The target was an oxidoreductase molybdopterin-binding domain-containing protein from Planctomycetia.

Target sequence: MASPPLKISGLVANAVDLTHEAMKALPAHVQVGNVNTIVPKYSGSGIKLAAILEVAQPEEGVDYIGLHGTLDDFHASIPLNVIAASAVIMYSDSEGNPLEAKDGGPYRFLIPNSAACHTDEIDECANVKFLDHIEFTSGKGFDNRPEDDEAHEALHKSQE

Starting minibinder sequence: QSEVEKLFERFKKAFKNGDYKTVMNAETYEKDKELFRALVKKNPGNEELQIVFLAFLAAKSALQ

Computed backbone of the complex, before any changes:
């Protein structure tokens, strides 16, 4: 039974789908053996966002990354340059299996807290569960995160 | 075509062994990329080809 793919789209030279098997097969230098080094409460394997950048090759002018979770209709668009060096896509639990929905699968987008704290366009919501689609855009793309403080806080708690 | 398939098999073997640097060459990277892209396009549905091609693309950063 094949894992659902992570769709990569937008202003890219290579629109691709990355399955659990494809991510697991990527070279060792882009693997993160345990994502607890990125966000301590999670445990499992990930790949660096840099691997996705090398695979998809976003075009010149791309400056935003769209993060999409179909299961919960979550959509965020954040500046790419702030998180490109530090972001990780979690693709596997600590036993090497694909992530199930109860564990935030099919994939999670993780940003270390230090990167999340330094721009008003990145917030704690950039730790996205149910991730199934990454989109590269010129300028800010579709983002349905609530703007008021009370709704924003409730959203963060639901992503835990 | 046959030469592209031989090149691809060398890359596949190297990636399984973790030795991708023995086959990656910065001077031929763009040429090899286009040859593999064409091979993958000619064989839609071959998951193994797609996975190896994606690993080849992701290995570029090890060159520079």
């Amino acid at each position: 039974m094949a894992s659902p793919p992570l769709k990569i789209s937008g202003l890219v030279a290579n629109a691709v789908d990355l399955t659990h098997e494809a991510m697991k097969a990527l070279p060792a230098h882009v693997q993160v053996g345990n994502v607890n080094t990125i966000v301590p409460k999670y445990s499992g394997s990930g790949i660096k966002l840099a691997a996705i950048l090398e695979v998809a090759q976003p075009e010149e002018g791309v400056d935003y990354i769209g993060l999409h979770g179909t299961l919960d209709d979550f959509h965020a668009s954040i500046p790419l340059n702030v998180i490109a060096a530090s972001a990780v896509i979690m693709y596997s639990d600590s036993e090497g299996n694909p992530l199930e929905a109860k564990d935030g699968g099919p994939y999670r987008f993780l940003i270390p807290n230090s990167a999340a704290c330094h721009t008003d366009e990145i917030d704690e919501c950039a730790n996205v569960k149910f991730l199934d689609h990454i989109e590269f855009t010129s300028g800010k793309g579709f983002d349905n995160r609530p703007e008021d403080d009370e709704a924003h806080e409730a959203l963060h708690k639901s992503q835990e | 075509q046959s030469e592209v398939e031989k090149l691809f098999e060398r890359f596949k073997k190297a990636f399984k062994n973790g030795d991708y640097k023995t086959v990656m060459n910065a001077e031929t990277y763009e040429k090899d990329k286009e040859l593999f892209r064409a091979l993958v396009k000619k064989n839609p549905g071959n998951e193994e080809l797609q996975i190896v091609f994606l690993a080849f693309l992701a290995a570029k950063s090890a060159l520079q």

All structures and binding outcomes here came from prediction, not from measurement.

Trial 1 introduced Phe15Asn in the binder's first helix, with Gly18Gln and Asn46Asp in its loops. None of the old residues had steady contact with the target. After these mutations, the predicted affinity was higher, and the variant became the parent sequence. Asn15 hydrogen-bonded to the backbone of target Ala25, Gln18 rested against target Ala28, and Asp46 made no lasting contact. Binder Ala55 also met target Leu26, and binder Ser61 bonded to target Glu54. The two new amides plausibly extended the interface, though neither was introduced alone.

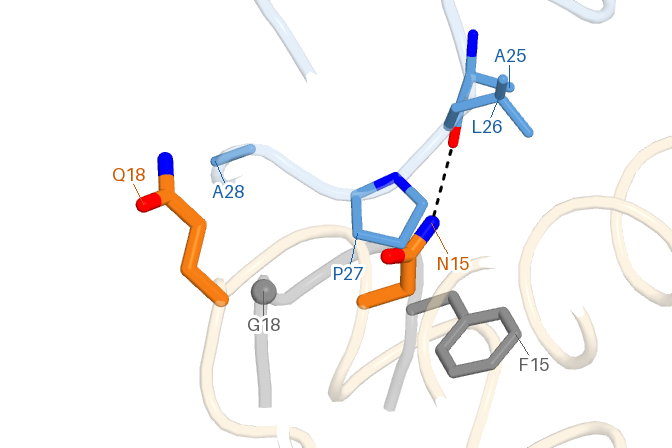
Phe15Asn and Gly18Gln beside target Ala25 to Ala28, with old side chains gray, new ones orange and target residues blue. Only one of the repeated predictions is pictured each time, with dashes for its possible hydrogen bonds; the discussion ignores those that don't recur across predictions.

Trial 2 combined Tyr20His, at a loop residue lying against target Pro27, with Ala55Ser and Ser61Ala in helix 3. Ala55 had touched target Leu26, and Ser61 had hydrogen-bonded to target His29 and Glu54. The variant was predicted to bind worse and was dropped. His20 kept the proline contact and Ser55 bonded to the target's Ala25 backbone, but binder Asn15 lost its bond there. Ala61, lacking a hydroxyl, only grazed the serine's partners, so the lost bonds may have outweighed the new one.

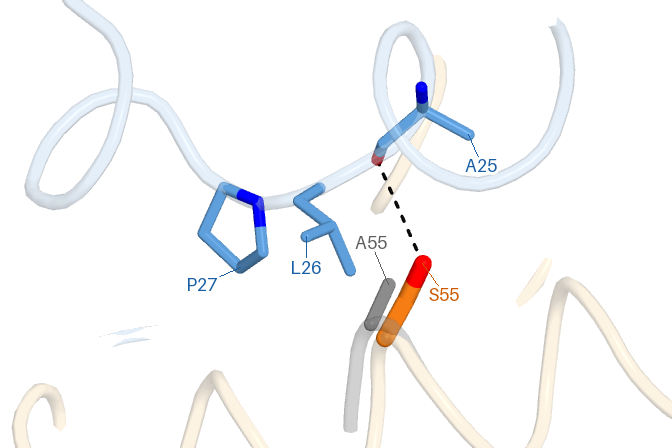
Ala55Ser beside target Ala25, Leu26 and Pro27.

Trial 3 made Tyr20Phe, Ala55Val and Ala62Gly, at residues that had touched target Pro27, Leu26 and, faintly, His29, respectively. The computed effect on binding was unfavorable, so the parent sequence stayed. Phe20 still met target Pro27 and Val55 covered target Ala25 to Pro27, while Gly62 remained marginal. Binder Asn15 again lost its hydrogen bond, suggesting that enlarging residue 55 or changing Tyr20 disturbed it.

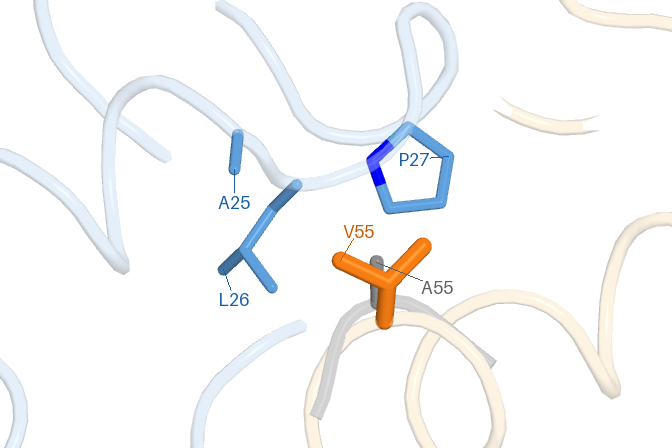
Ala55Val beside target Ala25, Leu26 and Pro27.

Trial 4 tested Tyr20Asn, Ala58Lys and Lys60Arg. Tyr20 and Ala58 had both lain against target Pro27, whereas Lys60 had no steady partner. Per the model, these mutations greatly lowered affinity, and they were discarded. The binder could not be placed reliably. A long, charged lysine may not have fitted where alanine's methyl group met the proline ring.

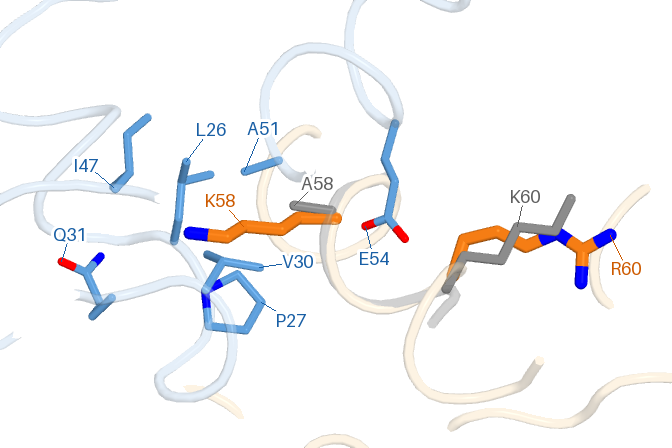
Ala58Lys and Lys60Arg, laid onto the earlier pose, near target Leu26, Pro27 and Glu54.

Trial 5 brought in Asn15Asp, Leu57Phe and Ser61Asn. On the target, Asn15 had bonded to Ala25, Leu57 had touched Val55, and Ser61 had bonded to His29 and Glu54. The predicted interface was far worse than that of the parent sequence, which was kept. No dependable arrangement emerged. Aspartate's charged side chain cannot donate a hydrogen bond as asparagine's can, but the larger residues in helix 3 could equally have been responsible.

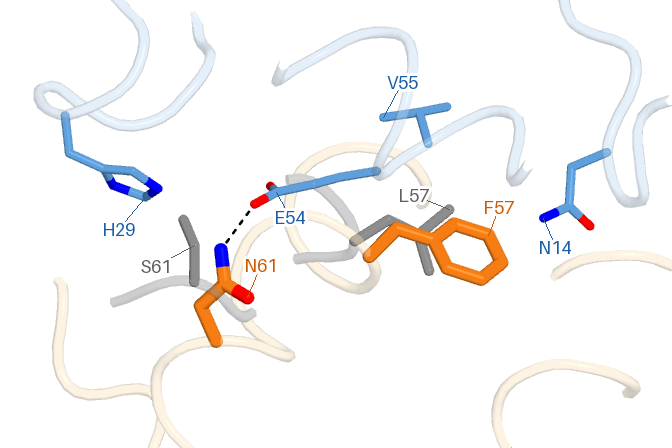
Leu57Phe and Ser61Asn near target His29, Glu54 and Val55.

Trial 6 joined Arg37Tyr in helix 2 to Ile51Phe and Leu57Arg in helix 3. Arg37 had hydrogen-bonded to target Asn14, Ile51 had leaned on target Glu21 and Ala22, and Leu57 on target Val55. Carrying these mutations, the binder was predicted to be far weaker than the parent sequence and was set aside. Its position was uncertain, although putting a charge against a nonpolar valine was one plausible cost.

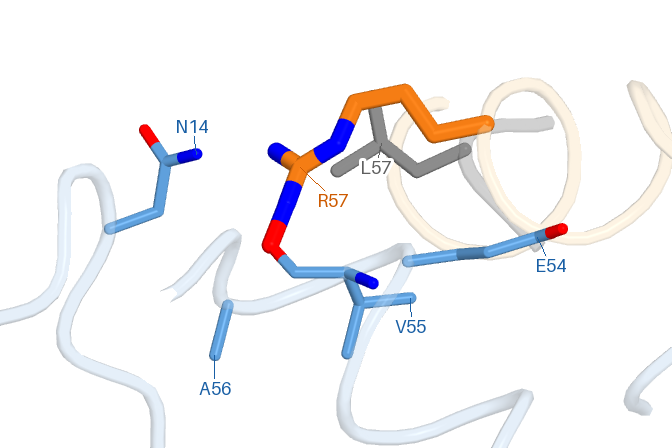
Leu57Arg near target Asn14, Glu54 and Val55.

Trial 7 made Asn15Trp, Tyr20Met and Ala59Gln. Asn15 had bonded to target Ala25, Tyr20 had met target Pro27, and Ala59 had only brushed target Pro27, His29 and Glu54. After these mutations, the predicted affinity was much lower, and none was kept. The new contacts could not be trusted, but losing the small amide and adding bulk near the target's Ala25 and Pro27 may have prevented a close approach.

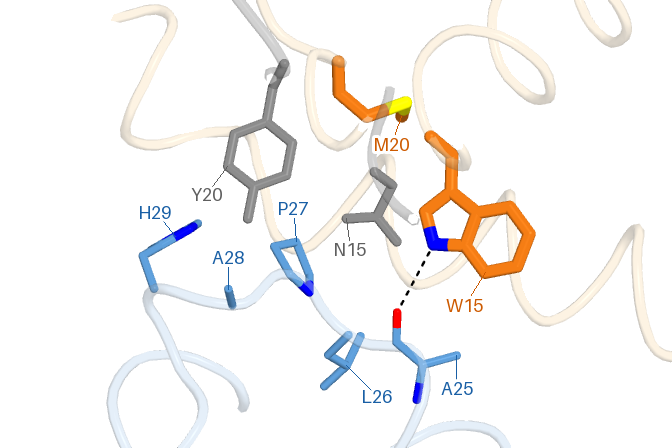
Asn15Trp and Tyr20Met beside target Ala25 to His29.

Trial 8 tested Ala62Ile alone, near the end of helix 3, where alanine had scarcely reached target His29. The variant was predicted to bind better and became the parent sequence. Ile62 settled against that histidine, its larger nonpolar side chain probably covering surface that a methyl group had left exposed.

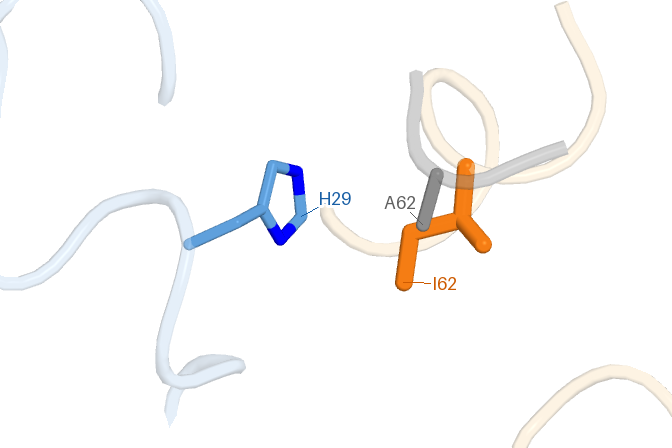
Ala62Ile beside target His29.

Trial 9 combined Gln18Leu, Ile51Leu and Leu54Arg. On the target, Gln18 had touched Ala28, Ile51 had touched Glu21 and Ala22, and the binder's Leu54 had met Val16 and Leu18. The computed effect on binding was strongly unfavorable, and the parent sequence stood. No reliable complex was found. Arginine seemed poorly suited to the hydrophobic patch, though the other mutations may have contributed.

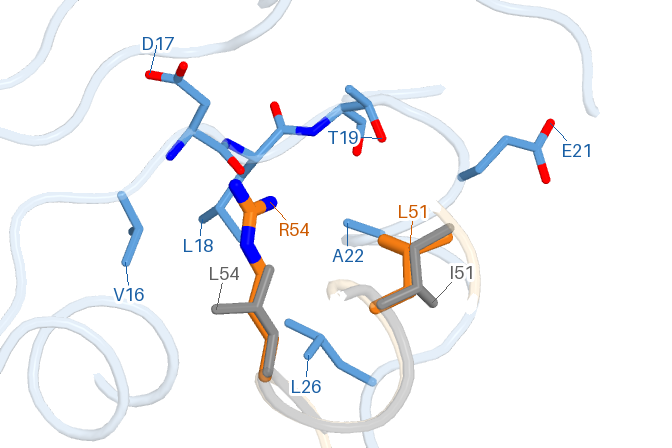
Leu54Arg and Ile51Leu, laid onto the earlier pose, near target Val16, Leu18, Glu21 and Ala22.

Trial 10 introduced Phe8Met in helix 1 with Phe53Tyr and Leu54Ile in helix 3. Only Leu54 had steady partners, target Val16 and Leu18. Per the model, the set boosted affinity, and it was carried forward. Ile54 now spanned target Leu18 and Val55, Met8 and Tyr53 stayed off the interface, and binder Arg37 lost its bond to target Asn14. Isoleucine's branching may have fitted the patch better, but its share was not isolated.

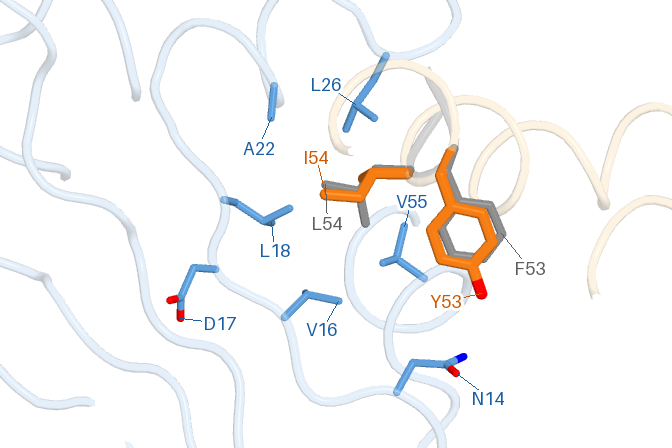
Leu54Ile and Phe53Tyr with target Asn14, Val16, Leu18 and Val55.

Trial 11 made Lys31Glu and Glu34Ile, at helix 2 positions without steady target contact, and Ala59Val, where alanine had grazed target Pro27 and His29. The predicted interface was worse than that of the parent sequence, which remained. Val59 pressed on target Pro27, but binder Ser61 switched its bond from target His29 to Glu54. Binder Lys60, which by then lay against that glutamate, lost its contact. Valine may have nudged the end of helix 3.

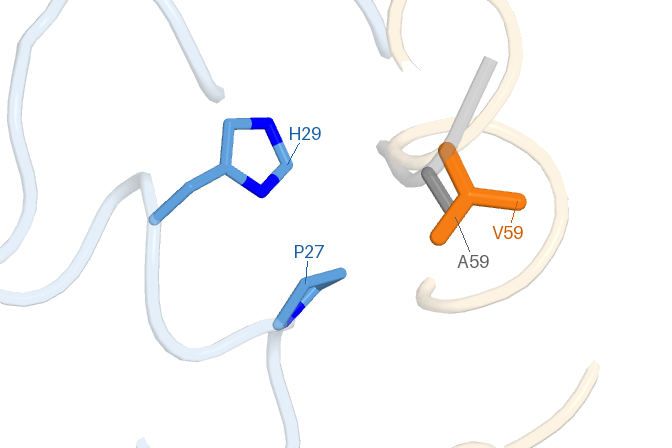
Ala59Val beside target Pro27 and His29.

Trial 12 placed Ile54Trp, Ala58Lys and Lys60Asn along helix 3. Ile54 had touched target Leu18 and Val55, Ala58 target Pro27, and Lys60 target Glu54. Carrying all three, the binder was expected to be much weaker and was dropped. As in the earlier trial containing Ala58Lys, it had no trustworthy placement. Crowding by the lysine or the tryptophan could have explained this.

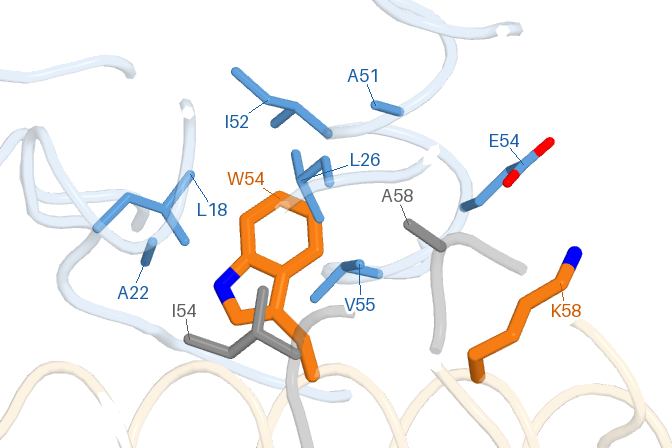
Ile54Trp and Ala58Lys near target Leu18, Leu26 and Val55.

Trial 13 took Glu34Ile alone, replacing a glutamate with no steady target partner. After this mutation, the predicted affinity was about the same, and the parent sequence was retained. Ile34 found no partner either. The loss in trial 11 therefore more likely came from Lys31Glu, Ala59Val or the combination.

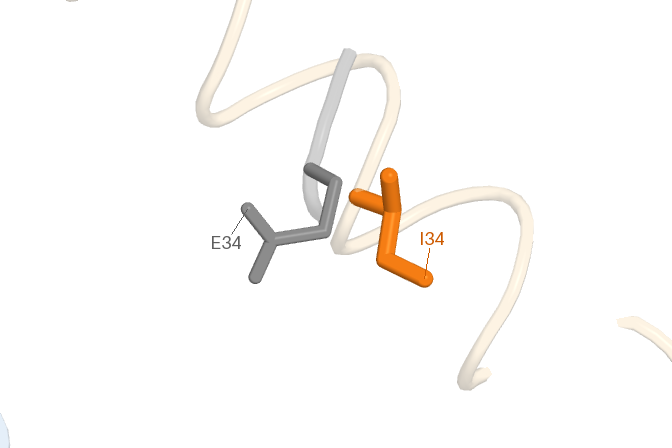
Glu34Ile, with no target residue close enough to be drawn.

Trial 14 combined Gln18Arg, Ala55Gly and Ile62Lys. Gln18 had rested on target Ala28 and Ile62 on target His29, while Ala55 by then only skimmed target Ala25 to Pro27. The variant was predicted to bind far worse and was discarded. The binder shifted: Arg18 met target Ala25, Gly55 and Lys62 had no steady partners, and binder Asn15, Ala58 and Lys60 lost theirs. New contacts from binder Lys33, Glu47 and Ile54 to target Asn14, Glu21 and Val16, respectively, apparently did not compensate.

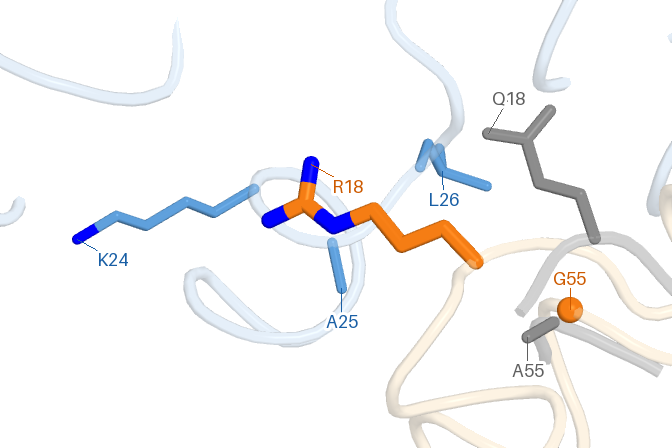
Gln18Arg and Ala55Gly near target Lys24, Ala25 and Leu26, with the old binder laid onto the new pose.

Trial 15 made Asn15Tyr, Tyr53Phe and Lys60Arg. Asn15 had bonded to the target's Ala25 backbone, Tyr53 had no steady contact, and Lys60 had lain against target Glu54. The computed effect on binding was strongly unfavorable, so the parent sequence stayed. Arg60 formed a salt bridge with target Glu54, and binder Arg37 regained its bond to target Asn14. However, Tyr15 merely leaned on target Ala25, and binder Gln18 left target Ala28. Those losses may have mattered more than the added polar contacts.

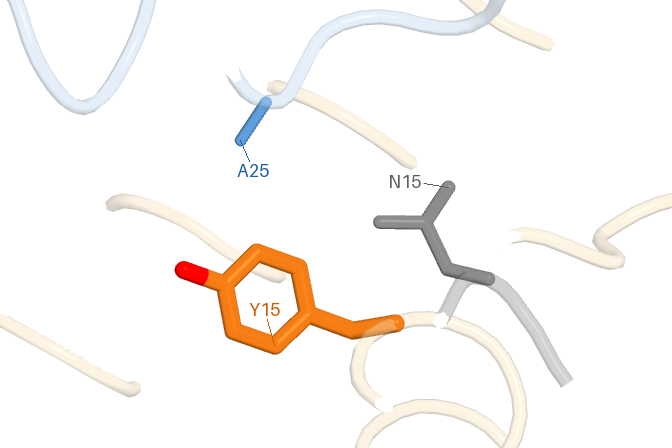
Asn15Tyr beside target Ala25, with the old binder laid onto the new pose.

Trial 16 tested Gln18His alone, at the loop residue that had rested on target Ala28. Per the model, this mutation sharply lowered affinity, and it was not kept. His18 only brushed target Leu26. Glutamine's flexible, neutral side chain probably reached the alanine in a way that the rigid ring could not.

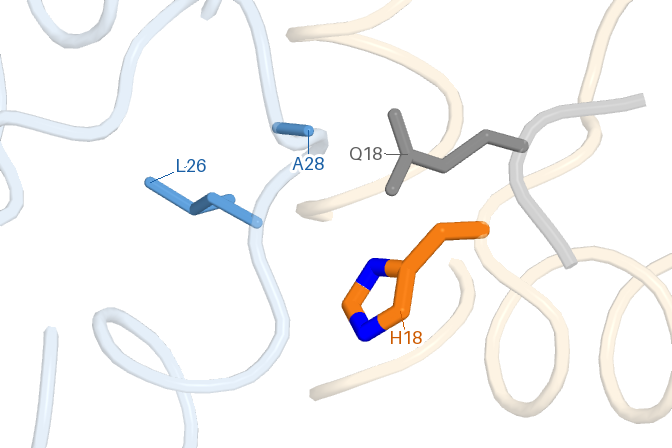
Gln18His near target Leu26 and Ala28.

The best design overall came from trial 10 and was predicted to bind far better than the start, with a confidently modelled interface. It carried Phe8Met, Phe15Asn, Gly18Gln, Asn46Asp, Phe53Tyr, Leu54Ile and Ala62Ile.

Final sequence: QSEVEKLMERFKKANKNQDYKTVMNAETYEKDKELFRALVKKNPGDEELQIVYIAFLAAKSILQ

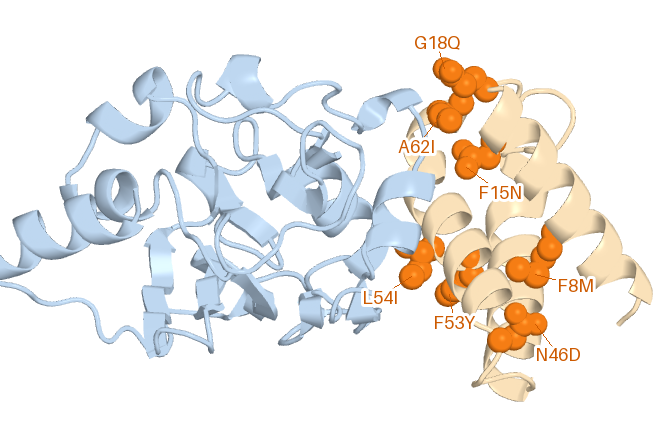
The final complex, with the target pale blue, the binder pale orange and side chains that differ from the start as orange spheres.

Against this target, the predictions favored a largely aliphatic face on binder helix 3: Ile51 on target Glu21 and Ala22, Ile54 on target Leu18 and Val55, Leu57 on that same valine, and a small Ala58 on target Pro27. Nearby, binder Lys60 lay against target Glu54, while the Ser61 hydroxyl and nonpolar Ile62 shared target His29. Two neutral amides completed the interface, Asn15 bonding to the target's Ala25 backbone and Gln18 resting on its Ala28. Single mutations supported Gln18 and Ile62 directly, whereas the other preferences were inferred from contacts and grouped changes.

The predictions disfavored variants with charged or aromatic residues at binder positions 54 and 57, lysine at 58, larger side chains at 55 and 59, or replacements for Asn15, Gln18, Tyr20 or Ser61. They favored keeping the contacts along target Ala25 to His29 over trading them for new ones elsewhere, even a salt bridge.